Interviewer: The target is a periplasmic heavy metal sensor from Hymenobacter: MTKGLFIGLLLAVAGCHPGPAEPTEAQRAAQMRRRVLALHDSTMLHMDALTRERQRLEKLLTQLDTTDARHRARLRRLHGALVAADTTMTHWMRTYQEPDTALLSPHQYVDFWTTEEAELRALARQMGRALDSAATVGP

The starting minibinder is: MPFEGFHLPSARAAVFFFEYLYYQGRFAKGPEELREILDFYRELRERFFKKYGDSPEAEEARRLFREHEREFLELLERLSR

This is the structural model for those sequences.
């Protein structure tokens, strides 16, 4: 029953093996991992711009005439958004830890990468908004 | 910035993060802050080569590390005057 049954089941599965049209959950998780790391790479490309824009806005804030409170509040809001995007990315890097695949089911591993992808897409949008908004302020 | 628990998830992202640290150092407000950034940079450089030393990015990273470190040391000298 034990070894003979397993061998028989393997042969039956091999005989009914479909074409390679559908990835396994393990293959899907690997594809998602590659996509998440590529998204992180593309988002990281702009981290130095966050620093440069933050510094530019800090300089503008020190030079601003204090009688324009609305403009000062806008600059502080834009600066804060740049700081927040920076902090969110470095926090992700500090907390990022790939789970051991031996400890998770394939479904749980897919769920892990699904969550990571959603976080990075939100961060990429946050960063893009912060940089685009800062760009509306001239020198 | 603490060294432990900070992860470089890919060789490409690491190269971009070294560029980010370079700009952090360029805008350092004094020699103490710049020294802290340089120490962190050097620790991450060692981790990079341990994990990604055989990667396609390693040659680019070697050039960047030499250039960035030279510039950090020059800036540190100027800030310490």
């Amino acid at each position: 029953m034990t070894k003979g049954l397993f061998i028989g089941l393997l042969l039956a599965v091999a005989g009914c093996h479909p074409g390679p049209a559908e990835p396994t959950e393990a293959q899907r998780a690997a594809q998602m991992r590659r996509r998440v790391l590529a998204l992180h790479d593309s988002t990281m490309l702009h981290m130095d711009a966050l620093t440069r824009e933050r510094q530019r806005l800090e300089k503008l804030l020190t030079q601003l005439d204090t009688t324009d409170a609305r403009h000062r509040a806008r600059l502080r809001r834009l600066h804060g958004a740049l700081v927040a995007a920076d902090t969110t990315m470095t926090h992700w890097m500090r907390t990022y830890q790939e789970p051991d695949t031996a400890l998770l089911s394939p479904h749980q591993y897919v769920d892990f990468w699904t969550t990571e992808e959603a976080e990075l897409r939100a961060l990429a949008r946050q960063m893009g908004r912060a940089l685009d908004s800062a760009a509306t302020v001239g020198p | 910035m603490p060294f432990e628990g900070f992860h470089l998830p890919s060789a490409r992202a690491a190269v971009f993060f070294f560029e980010y640290l370079y700009y952090q150092g360029r805008f350092a407000k004094g020699p103490e802050e710049l020294r802290e950034i340089l120490d962190f940079y050097r620790e991450l450089r060692e981790r990079f080569f341990k994990k990604y030393g055989d990667s396609p990015e390693a040659e680019e990273a070697r050039r960047l590390f030499r250039e960035h470190e030279r510039e950090f040391l020059e800036l540190l000298e100027r800030l310490s005057r």

Designer: Every structure and effect on binding here is a computed estimate, not a measurement.

Interviewer: The first design combines M1F, F6H and S10G. Binder Met1 grazes target Arg94, Phe6 rests on target Thr90, Met93 and Arg94, and Ser10 hydrogen-bonds to target Asp41. How would these replacements change the interaction?

Designer: They are predicted to weaken it greatly, leaving no reliable pose. Glycine cannot supply serine's side-chain hydrogen bond, but any of the three could be responsible.

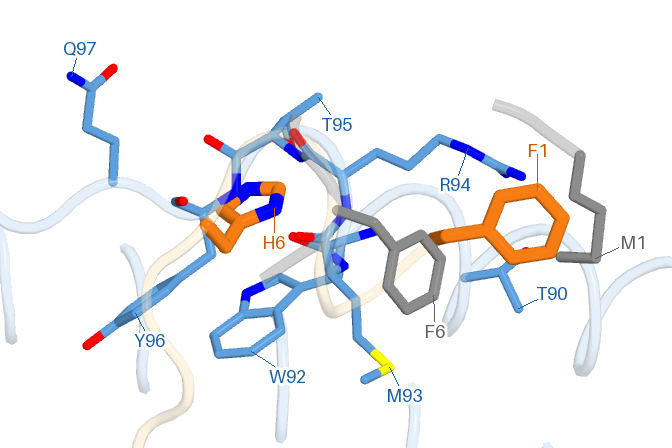
F6H and M1F overlaid on the starting pose near target Thr90, Met93 and Arg94, with old side chains gray, new ones orange and target residues blue. These views use one predicted model apiece and draw its polar contacts as dashes; only those that persist from model to model count as bonds in the text.

Interviewer: Binder Tyr20, in the first helix, touches target Met47 and hydrogen-bonds to Asp86. Is binding lost with Y20W?

Designer: Yes, predicted binding declines sharply, and the binder has no clear placement. Tryptophan is bulkier and lacks the hydroxyl, so it probably cannot fit while reaching Asp86.

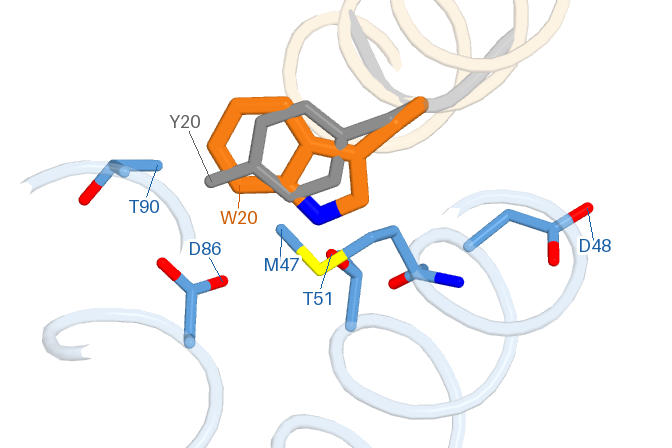
Y20W overlaid on the starting pose near target Met47 and Asp86.

Interviewer: Binder Gly5 brushes target Met93 and Arg94, while Ser10 and Arg12 both meet target Asp41. Is the G5Q, S10N, R12Y variant predicted to bind more strongly?

Designer: No, it appears to bind far more weakly, with an uncertain pose. Disturbing two partners of Asp41 may matter, as may losing glycine's flexibility.

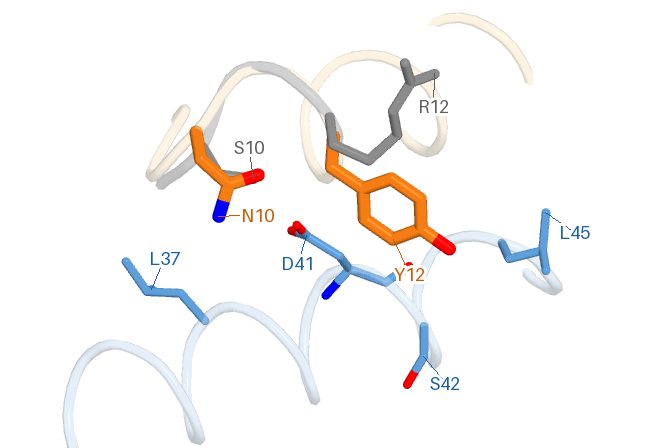
R12Y and S10N overlaid on the starting pose near target Leu37 and Asp41.

Interviewer: In the binder's opening loop, Pro9 sits against target His40 and Tyr96. Is P9I expected to keep, gain or lose binding?

Designer: It is likely to lose a great deal, as no convincing complex forms. Isoleucine is also nonpolar, so proline's compact ring and backbone restraint are probably what count.

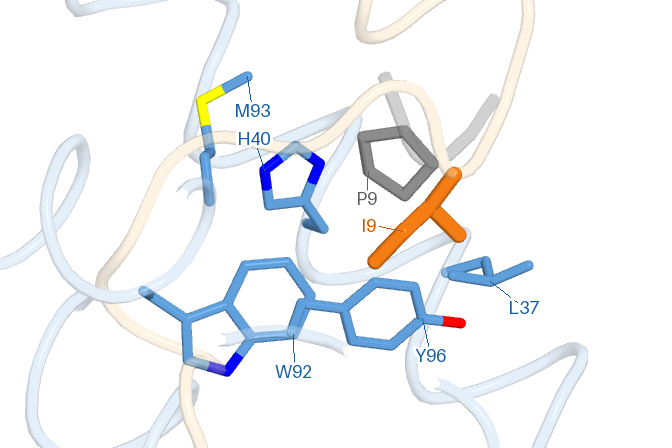
P9I overlaid on the starting pose near target His40 and Tyr96.

Interviewer: Binder Tyr23 lies across target Asp48, Thr51 and Arg52. Does Y23D make the association less stable?

Designer: Yes, the modelled association becomes less stable. Asp23 touches Thr51 and forms a salt bridge with Arg52, but both it and binder Glu19 now sit near the target's negative Asp48. Repulsion plausibly outweighs the new bridge.

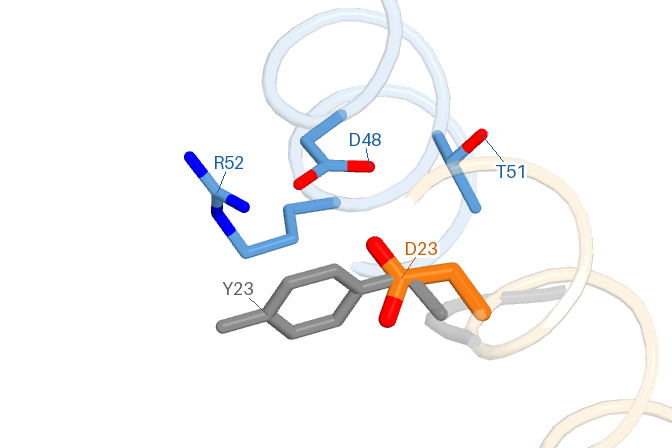
Y23D beside target Asp48, Thr51 and Arg52.

Interviewer: Binder Arg12 leans on target Asp41. How would R12D change the interaction?

Designer: It would weaken it severely in the prediction, which finds no dependable arrangement. A negative charge replacing a positive one beside Asp41 probably repels it.

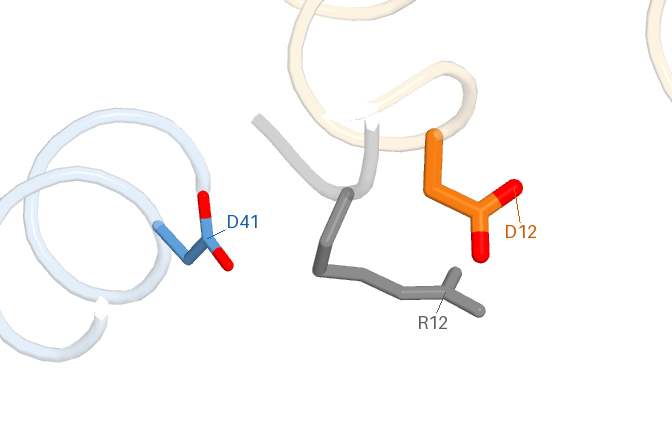
R12D beside target Asp41.

Interviewer: Binder Phe16 covers target Asp41, Met44 and Leu45. Is binding lost with F16R?

Designer: Yes, computed binding falls steeply and the pose is unresolved. Arginine could in principle pair with Asp41, but it seems a poor cover for the greasy Met44 and Leu45.

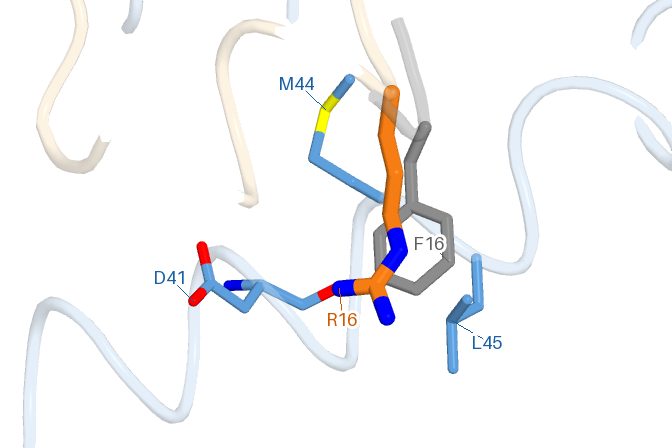
F16R beside target Asp41, Met44 and Leu45.

Interviewer: Binder Pro9 contacts target His40 and Tyr96, and Gln24 hydrogen-bonds to target Thr51. Is the P9S, Q24Y variant predicted to bind more strongly?

Designer: No, it appears far weaker, without a trustworthy pose. That fits a need for proline, though Q24Y could contribute too.

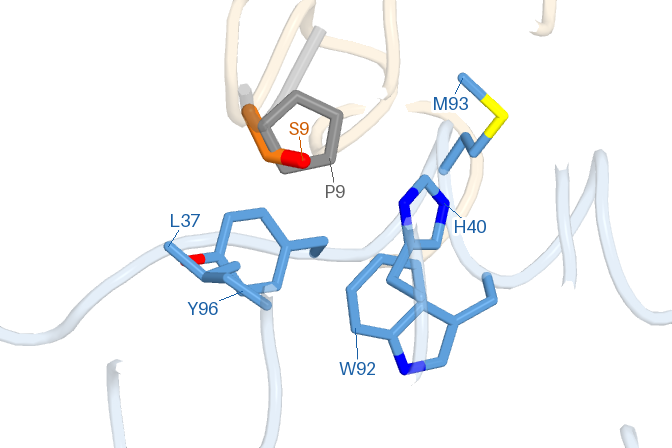
P9S overlaid on the starting pose near target His40 and Tyr96.

Interviewer: Back at binder Tyr20, against target Met47 and Asp86, should Y20A keep, gain or lose binding?

Designer: It is expected to lose heavily, and the binder finds no settled position. With larger and smaller residues both failing, the site seems to need tyrosine's particular ring and hydroxyl.

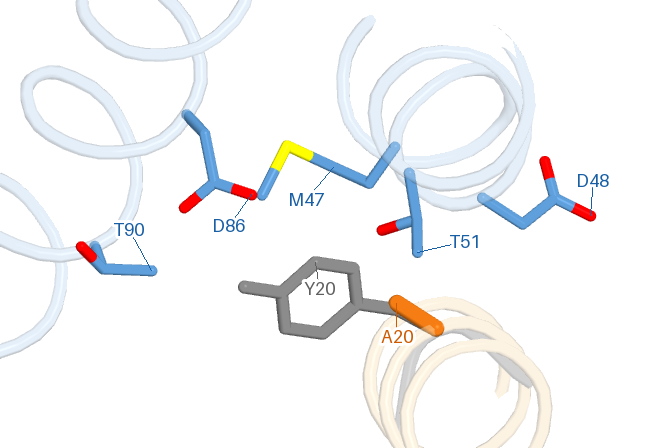
Y20A overlaid on the starting pose near target Met47 and Asp86.

Interviewer: Binder His7 rests on target Tyr96 and hydrogen-bonds to the backbones of Met93 and Tyr96. Binder Ala13 touches target Asp41 and bonds to it through its backbone. Do H7K and A13S make the association less stable?

Designer: No, it is predicted to become more stable, and this design becomes the template. Lys7 keeps the Met93 backbone bond, lies along Met93 and Tyr96, and bonds to the backbone of Arg94. Ser13 retains the Asp41 contacts, reaches Met44 and adds a hydrogen bond to His40. Either replacement could explain the gain.

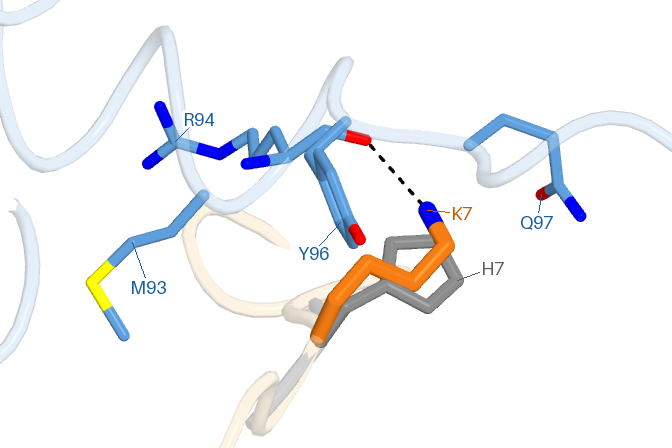
H7K beside target Met93, Arg94 and Tyr96.

Interviewer: On that template, binder Phe16 contacts target Asp41, Met44 and Leu45. How would F16N change the interaction?

Designer: It is predicted to weaken it drastically, with no credible pose. Short, polar asparagine presumably leaves the nonpolar patch uncovered.

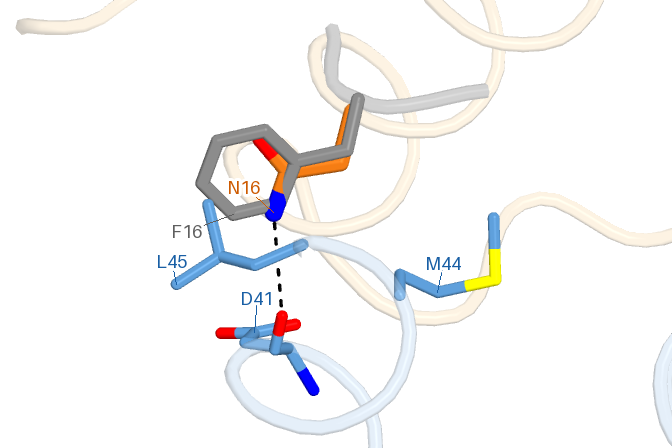
F16N beside target Asp41, Met44 and Leu45.

Interviewer: Binder Glu4, in the opening loop, only skims target Arg94. Is binding lost with E4I?

Designer: Yes, modelled binding drops sharply and the placement becomes uncertain. So slight a contact doesn't explain that, though the loop's shape or charge might matter.

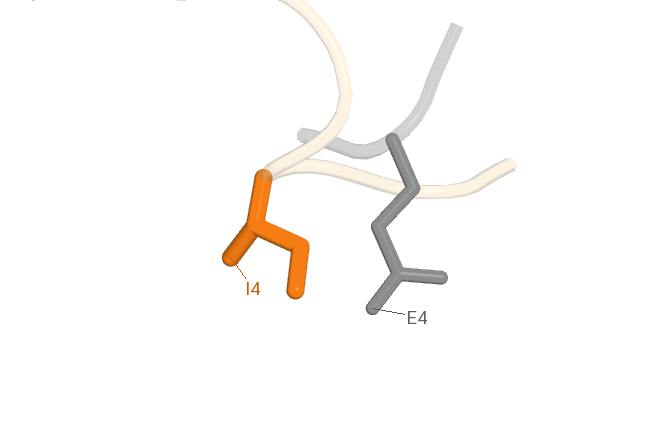
E4I overlaid on the template's pose, with no target residue close enough to draw.

Interviewer: Again take binder Phe16, over target Asp41, Met44 and Leu45. Is the F16Y variant predicted to bind more strongly?

Designer: Yes, it appears to, and it becomes the template. Tyr16 touches the same three residues, so the contacts don't explain the gain. Perhaps the ring preserves the packing while the hydroxyl suits the patch's polar edge.

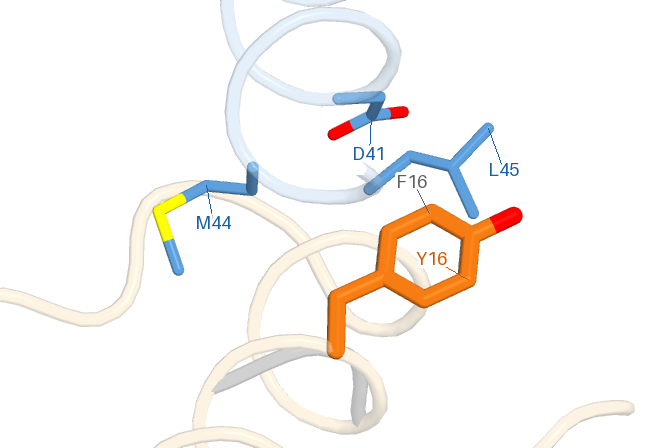
F16Y beside target Asp41, Met44 and Leu45.

Interviewer: Binder Gly5 makes only glancing contact with target Met93 and Arg94. Is G5L expected to keep, gain or lose binding?

Designer: It is likely to lose much of it, and no firm pose emerges. The loop may need a bend that glycine allows, or lack room for a side chain.

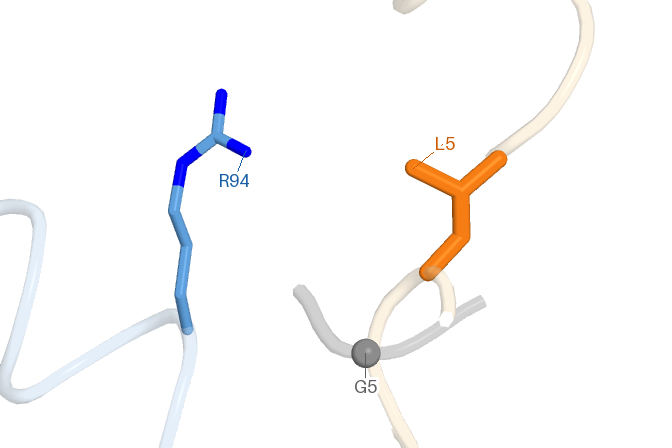
G5L beside target Arg94.

Interviewer: Next come S10T, Y23V and L64M. Binder Ser10 bonds to target Asp41, Tyr23 spans target Asp48, Thr51 and Arg52, and Leu64, in the binder's third helix, has no steady target contact. Do they make the association less stable?

Designer: No, the computed association is more stable, and all three enter the template. Thr10 keeps the hydrogen bond and adds packing against Leu37 and Asp41. Val23 reaches the same three residues as tyrosine, without the charge aspartate brought, and Met64 stays off the interface. Binder Pro9 loses a contact with target Trp92, and Ser13 its backbone bond to Asp41. Threonine's extra methyl may help, but its share cannot be separated.

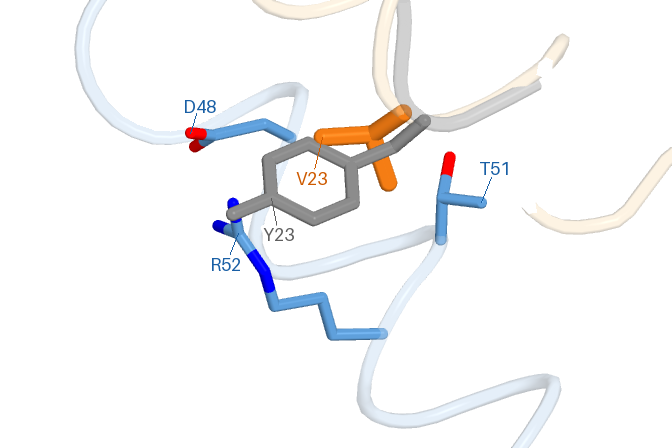
Y23V beside target Asp48, Thr51 and Arg52.

Interviewer: Binder Tyr16 now covers target Asp41, Met44 and Leu45. How would Y16L change the interaction?

Designer: It is predicted to weaken it. Leu16 holds Met44 and Leu45 but misses Asp41, and binder Val23 leaves target Asp48, although Pro9 regains Trp92. Nonpolar character seems enough to keep a pose, while an aromatic ring spans the patch better.

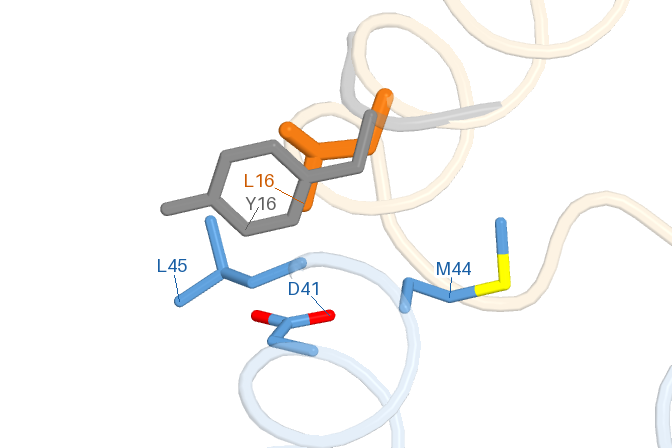
Y16L beside target Asp41, Met44 and Leu45.

Interviewer: Binder Glu19 hardly meets target Asp48, and Phe27 rests on target Arg52 and Gln55. Is binding lost with E19M and F27L?

Designer: Yes, predicted binding declines. Met19 remains marginal, and Leu27 touches only Gln55. Losing the ring against Arg52 is a plausible cause, though E19M may share the blame.

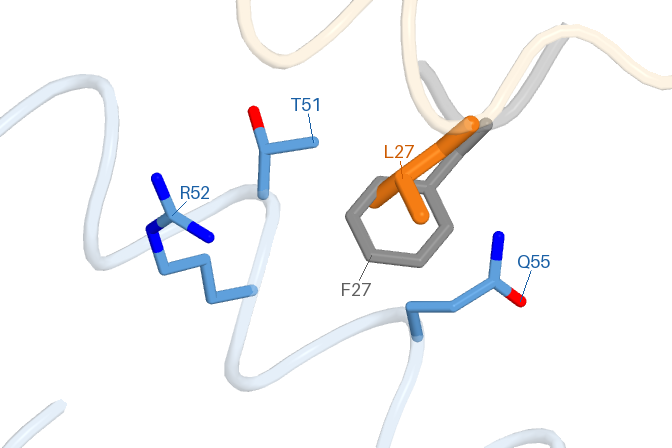
F27L beside target Thr51, Arg52 and Gln55.

Interviewer: Binder Phe6 lies on target Thr90, Met93 and Arg94, and Lys29 forms a salt bridge with target Glu58. Is the F6Y, K29E variant predicted to bind more strongly?

Designer: No, it appears comparable, so the template stays. Tyr6 keeps the same partners, while Glu29 has none that last. Binder Lys7 loses a hydrogen bond to the target's Tyr96 backbone, and Ser13 its bond to His40. The salt bridge looks dispensable, unless F6Y offsets its loss.

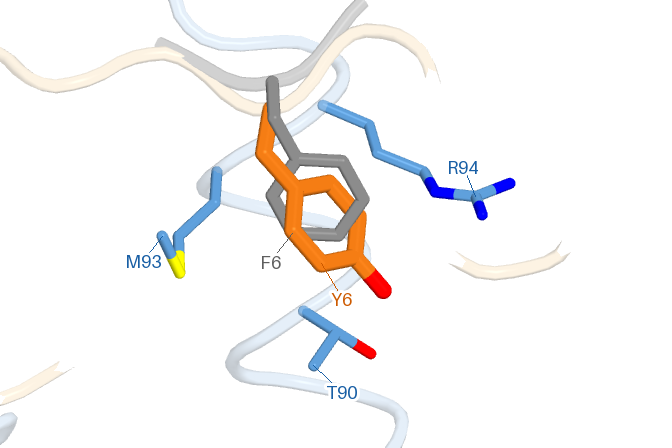
F6Y beside target Thr90, Met93 and Arg94.

Interviewer: With binder Phe6 still on target Thr90, Met93 and Arg94, should F6T keep, gain or lose binding?

Designer: It is expected to gain, and it becomes the template. Thr6 touches only Met93, but binder Phe3 now meets target Thr90, Lys7 packs against Met93, and Pro9 recovers Trp92. Lys7 gives up its bond to the Tyr96 backbone. The smaller side chain may let the whole loop settle better.

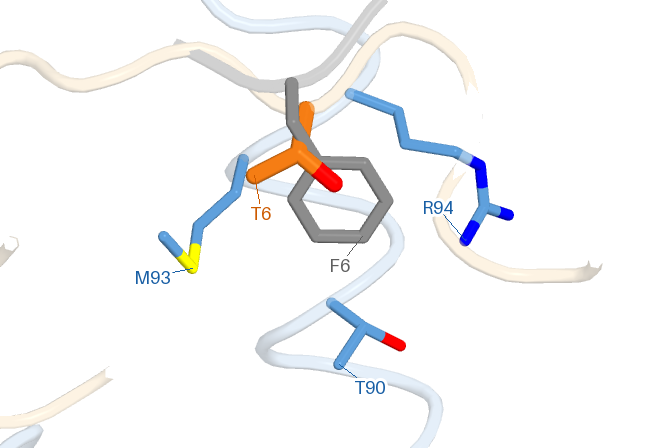
F6T beside target Thr90, Met93 and Arg94.

Interviewer: Which design is best overall?

Designer: That one, carrying F6T, H7K, S10T, A13S, F16Y, Y23V and L64M. It has a confidently modelled interface and is predicted to bind far better than the starting design: MPFEGTKLPTARSAVYFFEYLYVQGRFAKGPEELREILDFYRELRERFFKKYGDSPEAEEARRMFREHEREFLELLERLSR

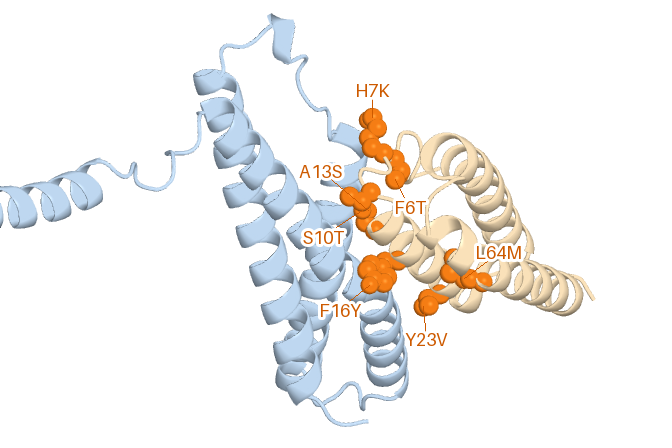
The final complex, with the target pale blue, the binder pale orange and side chains that differ from the start as orange spheres.

Interviewer: What does this target want from a binder?

Designer: Along the binder's first helix, the predictions favor an aromatic ring at 16, preferably tyrosine, over target Met44 and Leu45, and tyrosine at 20 against Met47 and Asp86. Around target Asp41 they favor keeping Arg12, and the small hydroxyl residues Thr10 and Ser13 fit, though both arrived with other replacements. Valine suffices at 23. Phe17 on target Met44 and Met93, Gln24 bonding to Thr51, and Phe27 on Gln55 also line the interface, but none is tested alone.

In the binder's opening loop, they favor keeping Glu4, Gly5 and Pro9, with threonine at 6 and a backbone bond from position 7 to target Met93. They disfavor negative charges facing target Asp41 or Asp48, non-aromatic residues at 16, and tryptophan or alanine at 20.